An arginine on a loop of ferrous iron transport protein A from Flavobacteriales marks the site addressed here, among a hydrophobic patch and the polar side chains of a nearby helix. The binder is a helical miniprotein of 94 residues.

Target sequence: MNHTFEPKMDLQKTIAHLKIDESARISGYTSEEIPVKLYELGLLPGSEIILKKRLPFGGPICIQMTENDNLIALRKSEASSILIESI

Starting binder: PSEKQKEIEKVMKKLSKLFKWEDRQIAKGNYPEEELKMGADYLIKLVGKMDDKKMKEAAKKIKAAKKDPNKMAELQVLEMELIEMLLEYLDEQQ

Here is the predicted structure of the unmutated complex.
Amino acid sequence: MNHTFEPKMDLQKTIAHLKIDESARISGYTSEEIPVKLYELGLLPGSEIILKKRLPFGGPICIQMTENDNLIALRKSEASSILIESI
Amino acid sequence: PSEKQKEIEKVMKKLSKLFKWEDRQIAKGNYPEEELKMGADYLIKLVGKMDDKKMKEAAKKIKAAKKDPNKMAELQVLEMELIEMLLEYLDEQQ
Repeated sequence: MNHTFEPKMDLQKTIAHLKIDESARISGYTSEEIPVKLYELGLLPGSEIILKKRLPFGGPICIQMTENDNLIALRKSEASSILIESI
Repeated sequence: PSEKQKEIEKVMKKLSKLFKWEDRQIAKGNYPEEELKMGADYLIKLVGKMDDKKMKEAAKKIKAAKKDPNKMAELQVLEMELIEMLLEYLDEQQ
């Protein structure tokens, strides 16, 4: 039985939570509108990605699209806006 | 620490502040395109003072990508790659 508990809002899994070499599939976004950058780069629901690099001190990350091996740099805030699910 | 190490660390601190500022802007819904190029400028200037062929080659790619408005995504990846080279340099000096 599901209850109307407040969801665990701080446990939404996003690209920012990935570990190096961990794969995931994009499932959505934290907002209703897709940022133009993400659409143009092909970072859409269903896309599979791998975290390749993470700079220290809250710096950018780099993901790789498994479909075409393209590398994409994301700022921490951008990565935090992209929801993911396990593959 | 050497003078080269001090210069790299100084630039890394500037980059860290810039990235945090950018994240706050993006979180507010702002996308400060001109400020996104400031990191490239810091890196180009730093590497221009260094005698390292691989880093100078990376900076040339950054400089070229910075001039092309259609290469902003590539510019960001190139910046990360040069930053990693600099961090590896600092780690090797430990």

Every complex described is a computed model, and every binding outcome is a prediction drawn from such models, with nothing measured.

At the start, binder helix 1 and the following loop meet that arginine, Arg75, and its neighbors Lys76, Ser77 and Glu78. Helix 4 crosses the target's Leu55, Pro60, Cys62 and Leu71. Each step mutates the parent, the best design so far, and is judged against it.

A73F, E81Q and I83K together are predicted to be very harmful. In the parent, binder Ala73 and Glu81 only graze target Leu41 and Leu71, while Ile83 rests on Leu55. The variant has no reliable placement. A charge against Leu55 or bulk beside Leu41 could be responsible, but the effects cannot be separated.

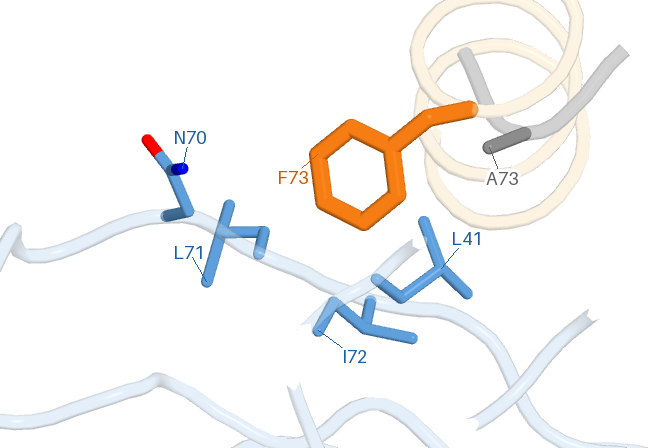
A73F overlaid on the parent's pose, with the old side chain gray, the new one orange, and target Leu41, Asn70, Leu71 and Ile72 blue. Throughout, dashed lines are the polar contacts of just the one model drawn; the discussion ignores those that don't recur across predictions.

Q76N, M80A and E84K come out far behind in the prediction, again without a dependable pose. The parent's Gln76 hydrogen-bonds to target Lys37, Met80 covers the hydrophobic patch, and Glu84 pairs with Lys53. Alanine offers little packing surface, and lysine would face a like charge; either may contribute.

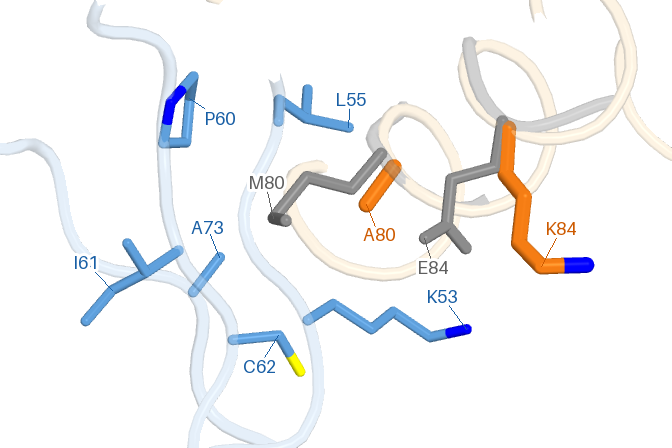
M80A and E84K overlaid on the parent's pose, with target Lys53, Leu55, Pro60 and Cys62.

M80V is predicted to bind far better and becomes the parent. Valine keeps target Leu55 and Cys62, adds Lys53, and gives up Pro60, Ile61 and Ala73. Binder Glu79 gains a salt bridge to Arg75, while Asp23 loses a hydrogen bond to Ser77. A compact hydrophobic side chain may let helix 4 seat more comfortably.

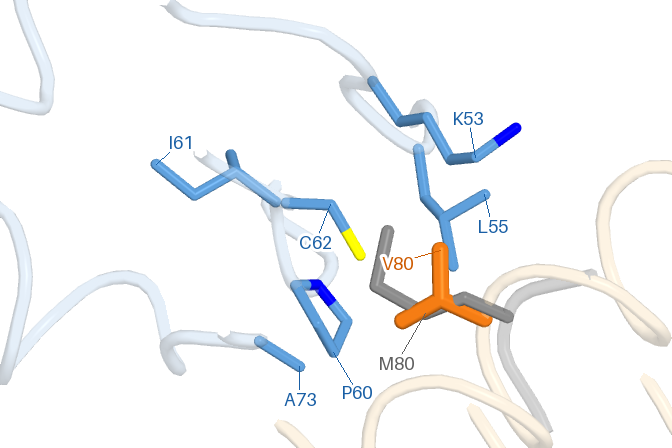
M80V among target Lys53, Leu55, Pro60, Ile61, Cys62 and Ala73.

Q76E is strongly disfavored by the calculation. In this parent, Gln76 only brushes target Ala73 and Arg75, and the glutamate variant cannot be placed with confidence. Repulsion from target Glu78 is conceivable, but these faint contacts do not explain so large a loss.

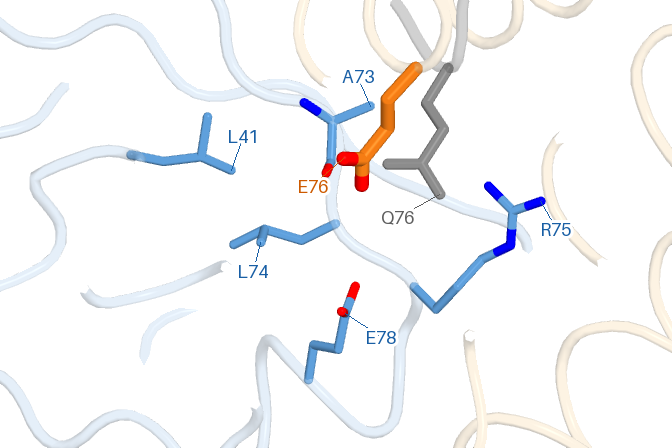
Q76E overlaid on the parent's pose, near target Ala73, Arg75 and Glu78.

The predicted effect of A27Y is strongly negative. Binder Ala27 just reaches target Ser77, whereas tyrosine finds no lasting partner. The binder shifts, losing the Glu22 salt bridge to Arg75, Asp23 packing against Lys76, and the Tyr31 hydrogen bond to Glu78. The ring probably lacks room in the original pose.

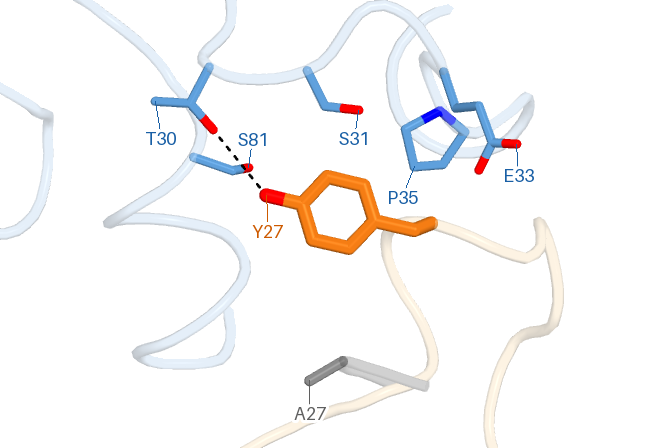
A27Y with the parent overlaid on the new pose, near target Thr30, Ser31, Glu33 and Pro35.

E79M is predicted to bind worse. Methionine cannot keep the salt bridge to target Arg75 and makes no stable contact in exchange, which plausibly accounts for the cost. Binder Ile26 also leaves Ser77, although Asp23 recovers its hydrogen bond there.

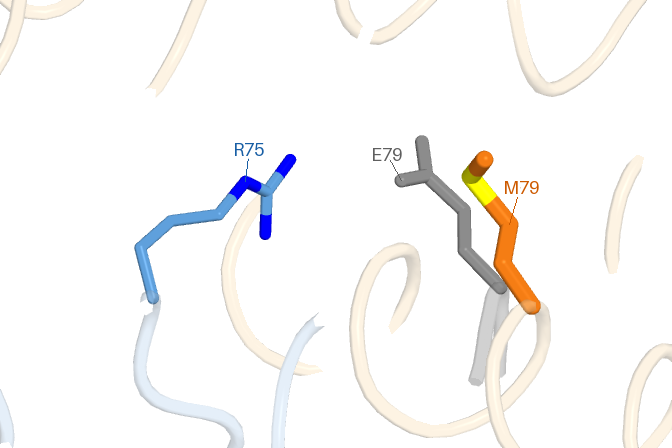
E79M beside target Arg75.

K28R is predicted to be harmless but brings no gain, so the parent stays. Neither side chain engages the target steadily, and the swap preserves the positive charge on helix 1.

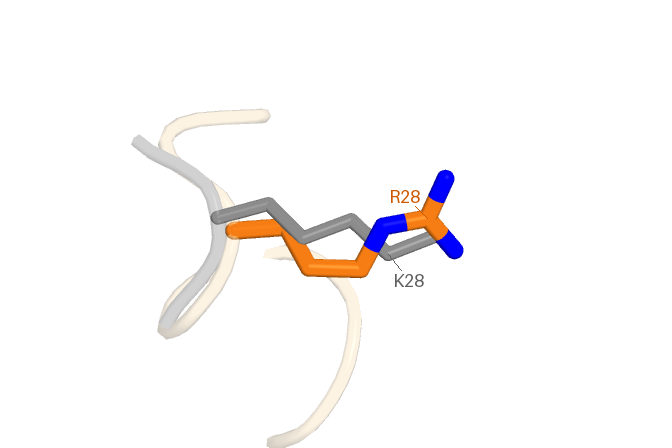
K28R, with no target residue close enough to draw.

V77P comes out far behind in the prediction. Binder Val77 nestles against target Cys62, Leu71, Ile72 and Ala73; proline retains only the last two. The pose moves, and binder Glu79 and Ile26 lose Arg75 and Ser77, respectively. Proline lacks a backbone amide hydrogen and probably distorts helix 4.

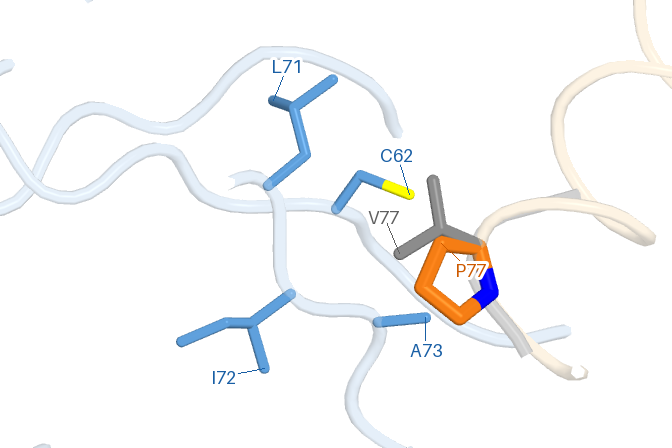
V77P against target Cys62, Leu71, Ile72 and Ala73.

The calculation disfavors W21I. Neither residue has a persistent target contact, yet binder Tyr31 loses its packing on Lys37 and hydrogen bond to Glu78, and Glu79 loses Arg75. New contacts from binder Asp23, Pro32 and Gln76 do not compensate. The tryptophan may act indirectly, by supporting the binder's fold.

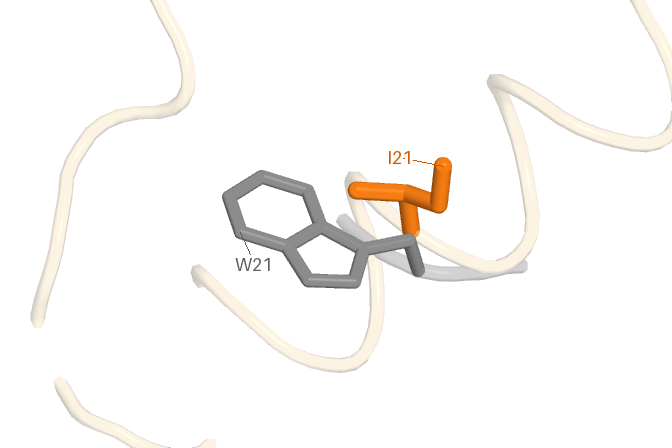
W21I, with no target residue within drawing range.

Q5A, I26V and Q76E together are predicted to be helpful, and all three are carried forward. Binder position 5 stays off the interface. Ile26 touched target Arg75, Ser77 and Glu78, whereas Val26 touches only Glu78. Binder Glu76 now bridges Lys37 and Arg75, despite lying near the like-charged Glu78.

Elsewhere, binder Glu22 and Pro32 settle against Arg75 and Asp23 regains its Ser77 bond, while Glu79 loses its salt bridge and Tyr31 loosens its hold. Q76E alone was strongly disfavored, so its effect evidently depends on context. The smaller Val26 may let Arg75 rearrange, but no single mutation can take the credit.

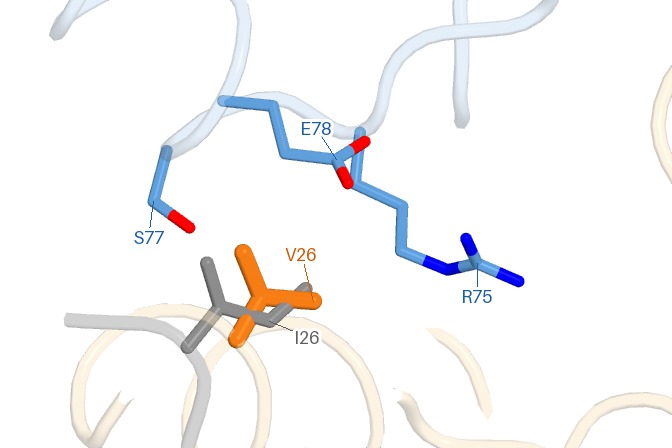
I26V beside target Arg75, Ser77 and Glu78.

With F19L, E22M and E84R, the design is predicted to bind far worse, and no trustworthy pose emerges. The parent's Phe19 lies on target Gly59 and Pro60, while Glu22 and Glu84 pair with Arg75 and Lys53. This step removes the ring and both acids at once, so their shares of the loss are unknown.

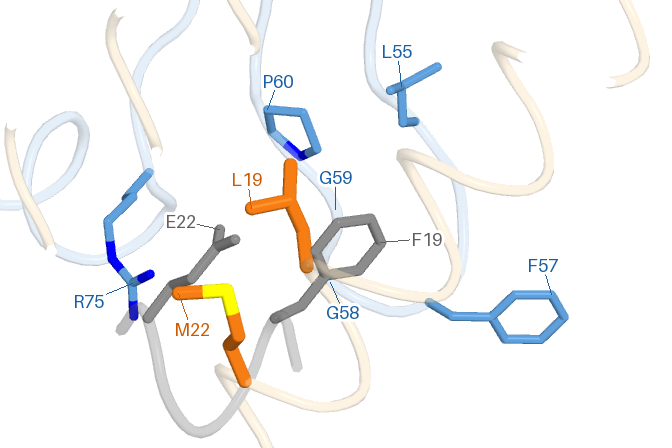
F19L and E22M near target Phe57, Gly59, Pro60 and Arg75.

D23L has a strongly negative predicted effect and leaves the pose uncertain. Binder Asp23 hydrogen-bonds to both the backbone and the side chain of target Ser77. Leucine is of similar size, but its side chain cannot accept hydrogen bonds, the likely reason for the loss.

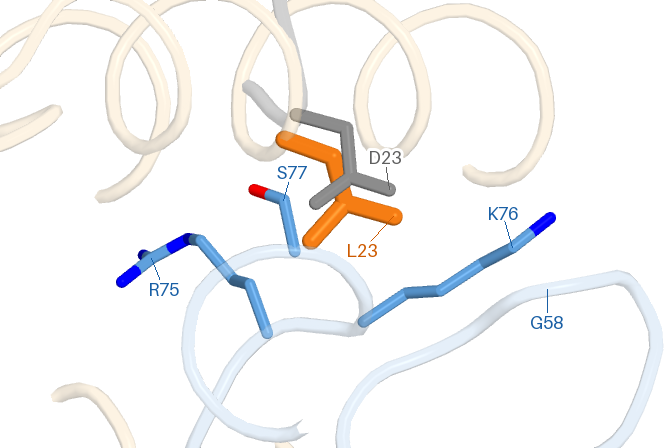
D23L overlaid on the parent's pose, with target Arg75, Lys76 and Ser77.

A73V, V80W and E84W are jointly predicted to be harmful. Binder Val73 adds target Lys37 and Glu40 to the existing Leu41 contact. Trp80 keeps Leu55 and Pro60 but trades Lys53 and Cys62 for target Ala73. Trp84 forfeits the Lys53 salt bridge and lies on Cys62 and Leu71. Binder Val77 loses most of its packing, suggesting that the large rings displace it.

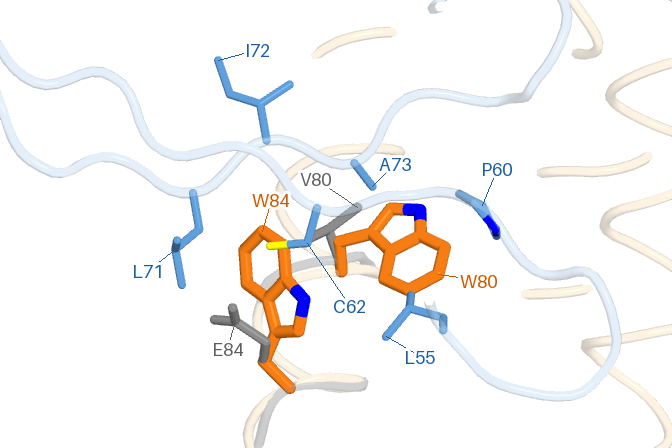
V80W and E84W with the parent overlaid on the new pose, by target Leu55, Pro60, Cys62 and Leu71.

P32W is heavily disfavored by the calculation. The binder's loop proline leans on target Arg75, while tryptophan holds no steady contact; binder Glu76 gains packing on target Ala73. So small a contact change hardly explains the result, and proline's rigidity may matter for the loop's shape.

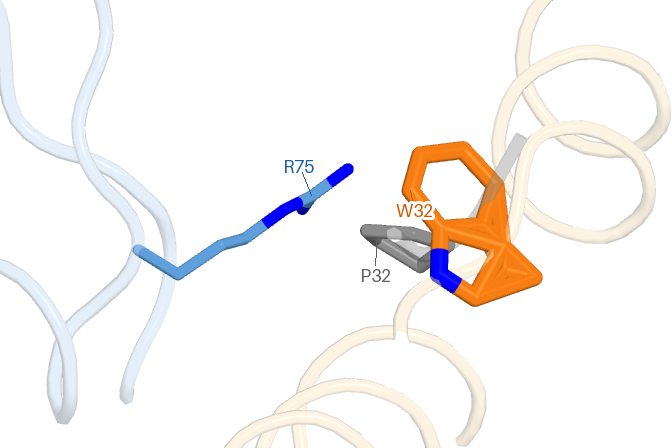
P32W near target Arg75.

F19W comes out ahead in the prediction and joins the parent. The larger ring keeps target Gly59 and Pro60 and extends to Leu55 and Phe57, presumably burying more of this hydrophobic loop. Binder Tyr31 gains Pro35 and recovers its Glu78 hydrogen bond, and Glu76 is no longer close to Glu78. Packing on Arg75 passes from binder Glu22 and Pro32 to Val26.

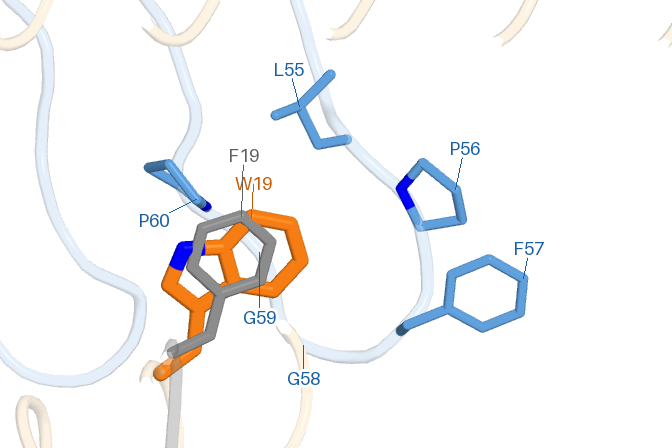
F19W beside target Leu55, Phe57, Gly59 and Pro60.

D23E is predicted to bind worse. Binder Asp23 hydrogen-bonds to the backbone of target Lys76 and Ser77 and to the serine hydroxyl, but glutamate merely skims Lys76. Binder Tyr31 also loses Pro35 and Glu78. With the charge unchanged, the extra methylene probably carries the carboxylate out of position.

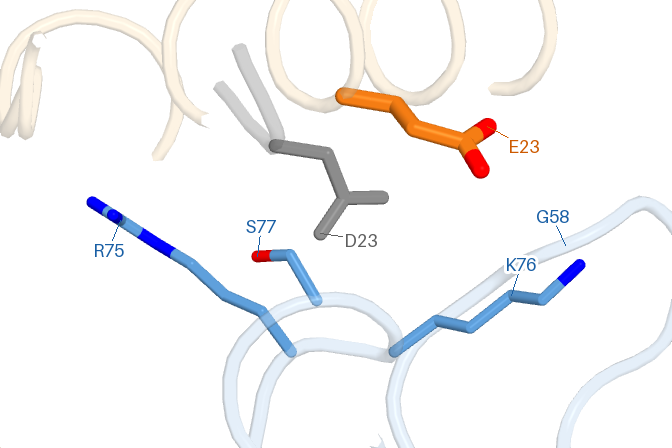
D23E near target Arg75, Lys76 and Ser77.

For E22D, A27L and E84D, the predicted effect is negative. Both shortened acids keep their salt bridges, to target Arg75 and Lys53, while Leu27 lacks alanine's light touch on Ser77. Binder Asp23 loses hydrogen bonds to Lys76 and Ser77, and Tyr31 its bond to Glu78. The resemblance to A27Y suggests trouble with bulk at position 27, though this step does not isolate it.

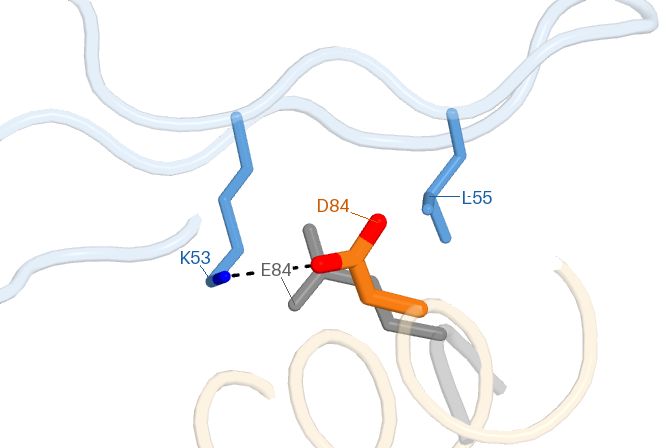
E84D beside target Lys53 and Leu55.

The best design carries Q5A, F19W, I26V, Q76E and M80V. It has a confidently modelled interface and is predicted to bind far better than the start.

Final binder: PSEKAKEIEKVMKKLSKLWKWEDRQVAKGNYPEEELKMGADYLIKLVGKMDDKKMKEAAKKIKAAKKDPNKMAELEVLEVELIEMLLEYLDEQQ

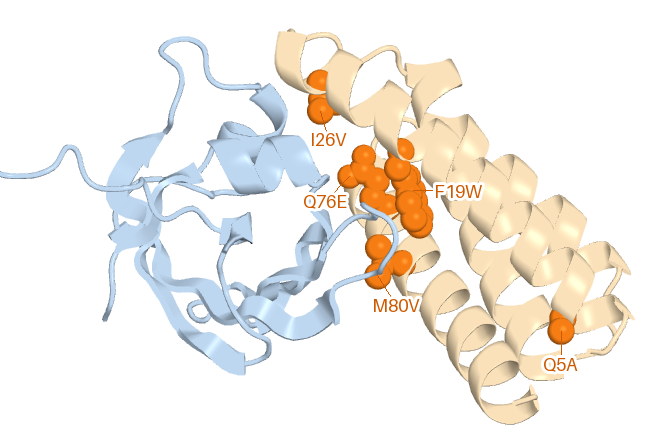
The final complex, with the target pale blue, the binder pale orange, and side chains that differ from the start as orange spheres.

The predictions favor a binder with compact hydrophobic side chains on helix 4, Val77 and Val80, over the target's Cys62 patch, with Ile83 and Leu87 continuing onto Leu55 and Pro56. A large aromatic suits binder position 19, against the Phe57 loop. Position 23 prefers aspartate, whose reach fits target Lys76 and Ser77. Acids at binder positions 22 and 84 meet Arg75 and Lys53, and one at 76 links Lys37 and Arg75, though it is favored only alongside Q5A and I26V.

The calculation also favors keeping the binder's Trp21, Pro32 and small Ala27, despite their little or no target contact. It disfavors proline at 77, a longer or nonpolar side chain at 23, and combinations that put a positive charge at 83 or 84 or crowd helix 4 with tryptophans.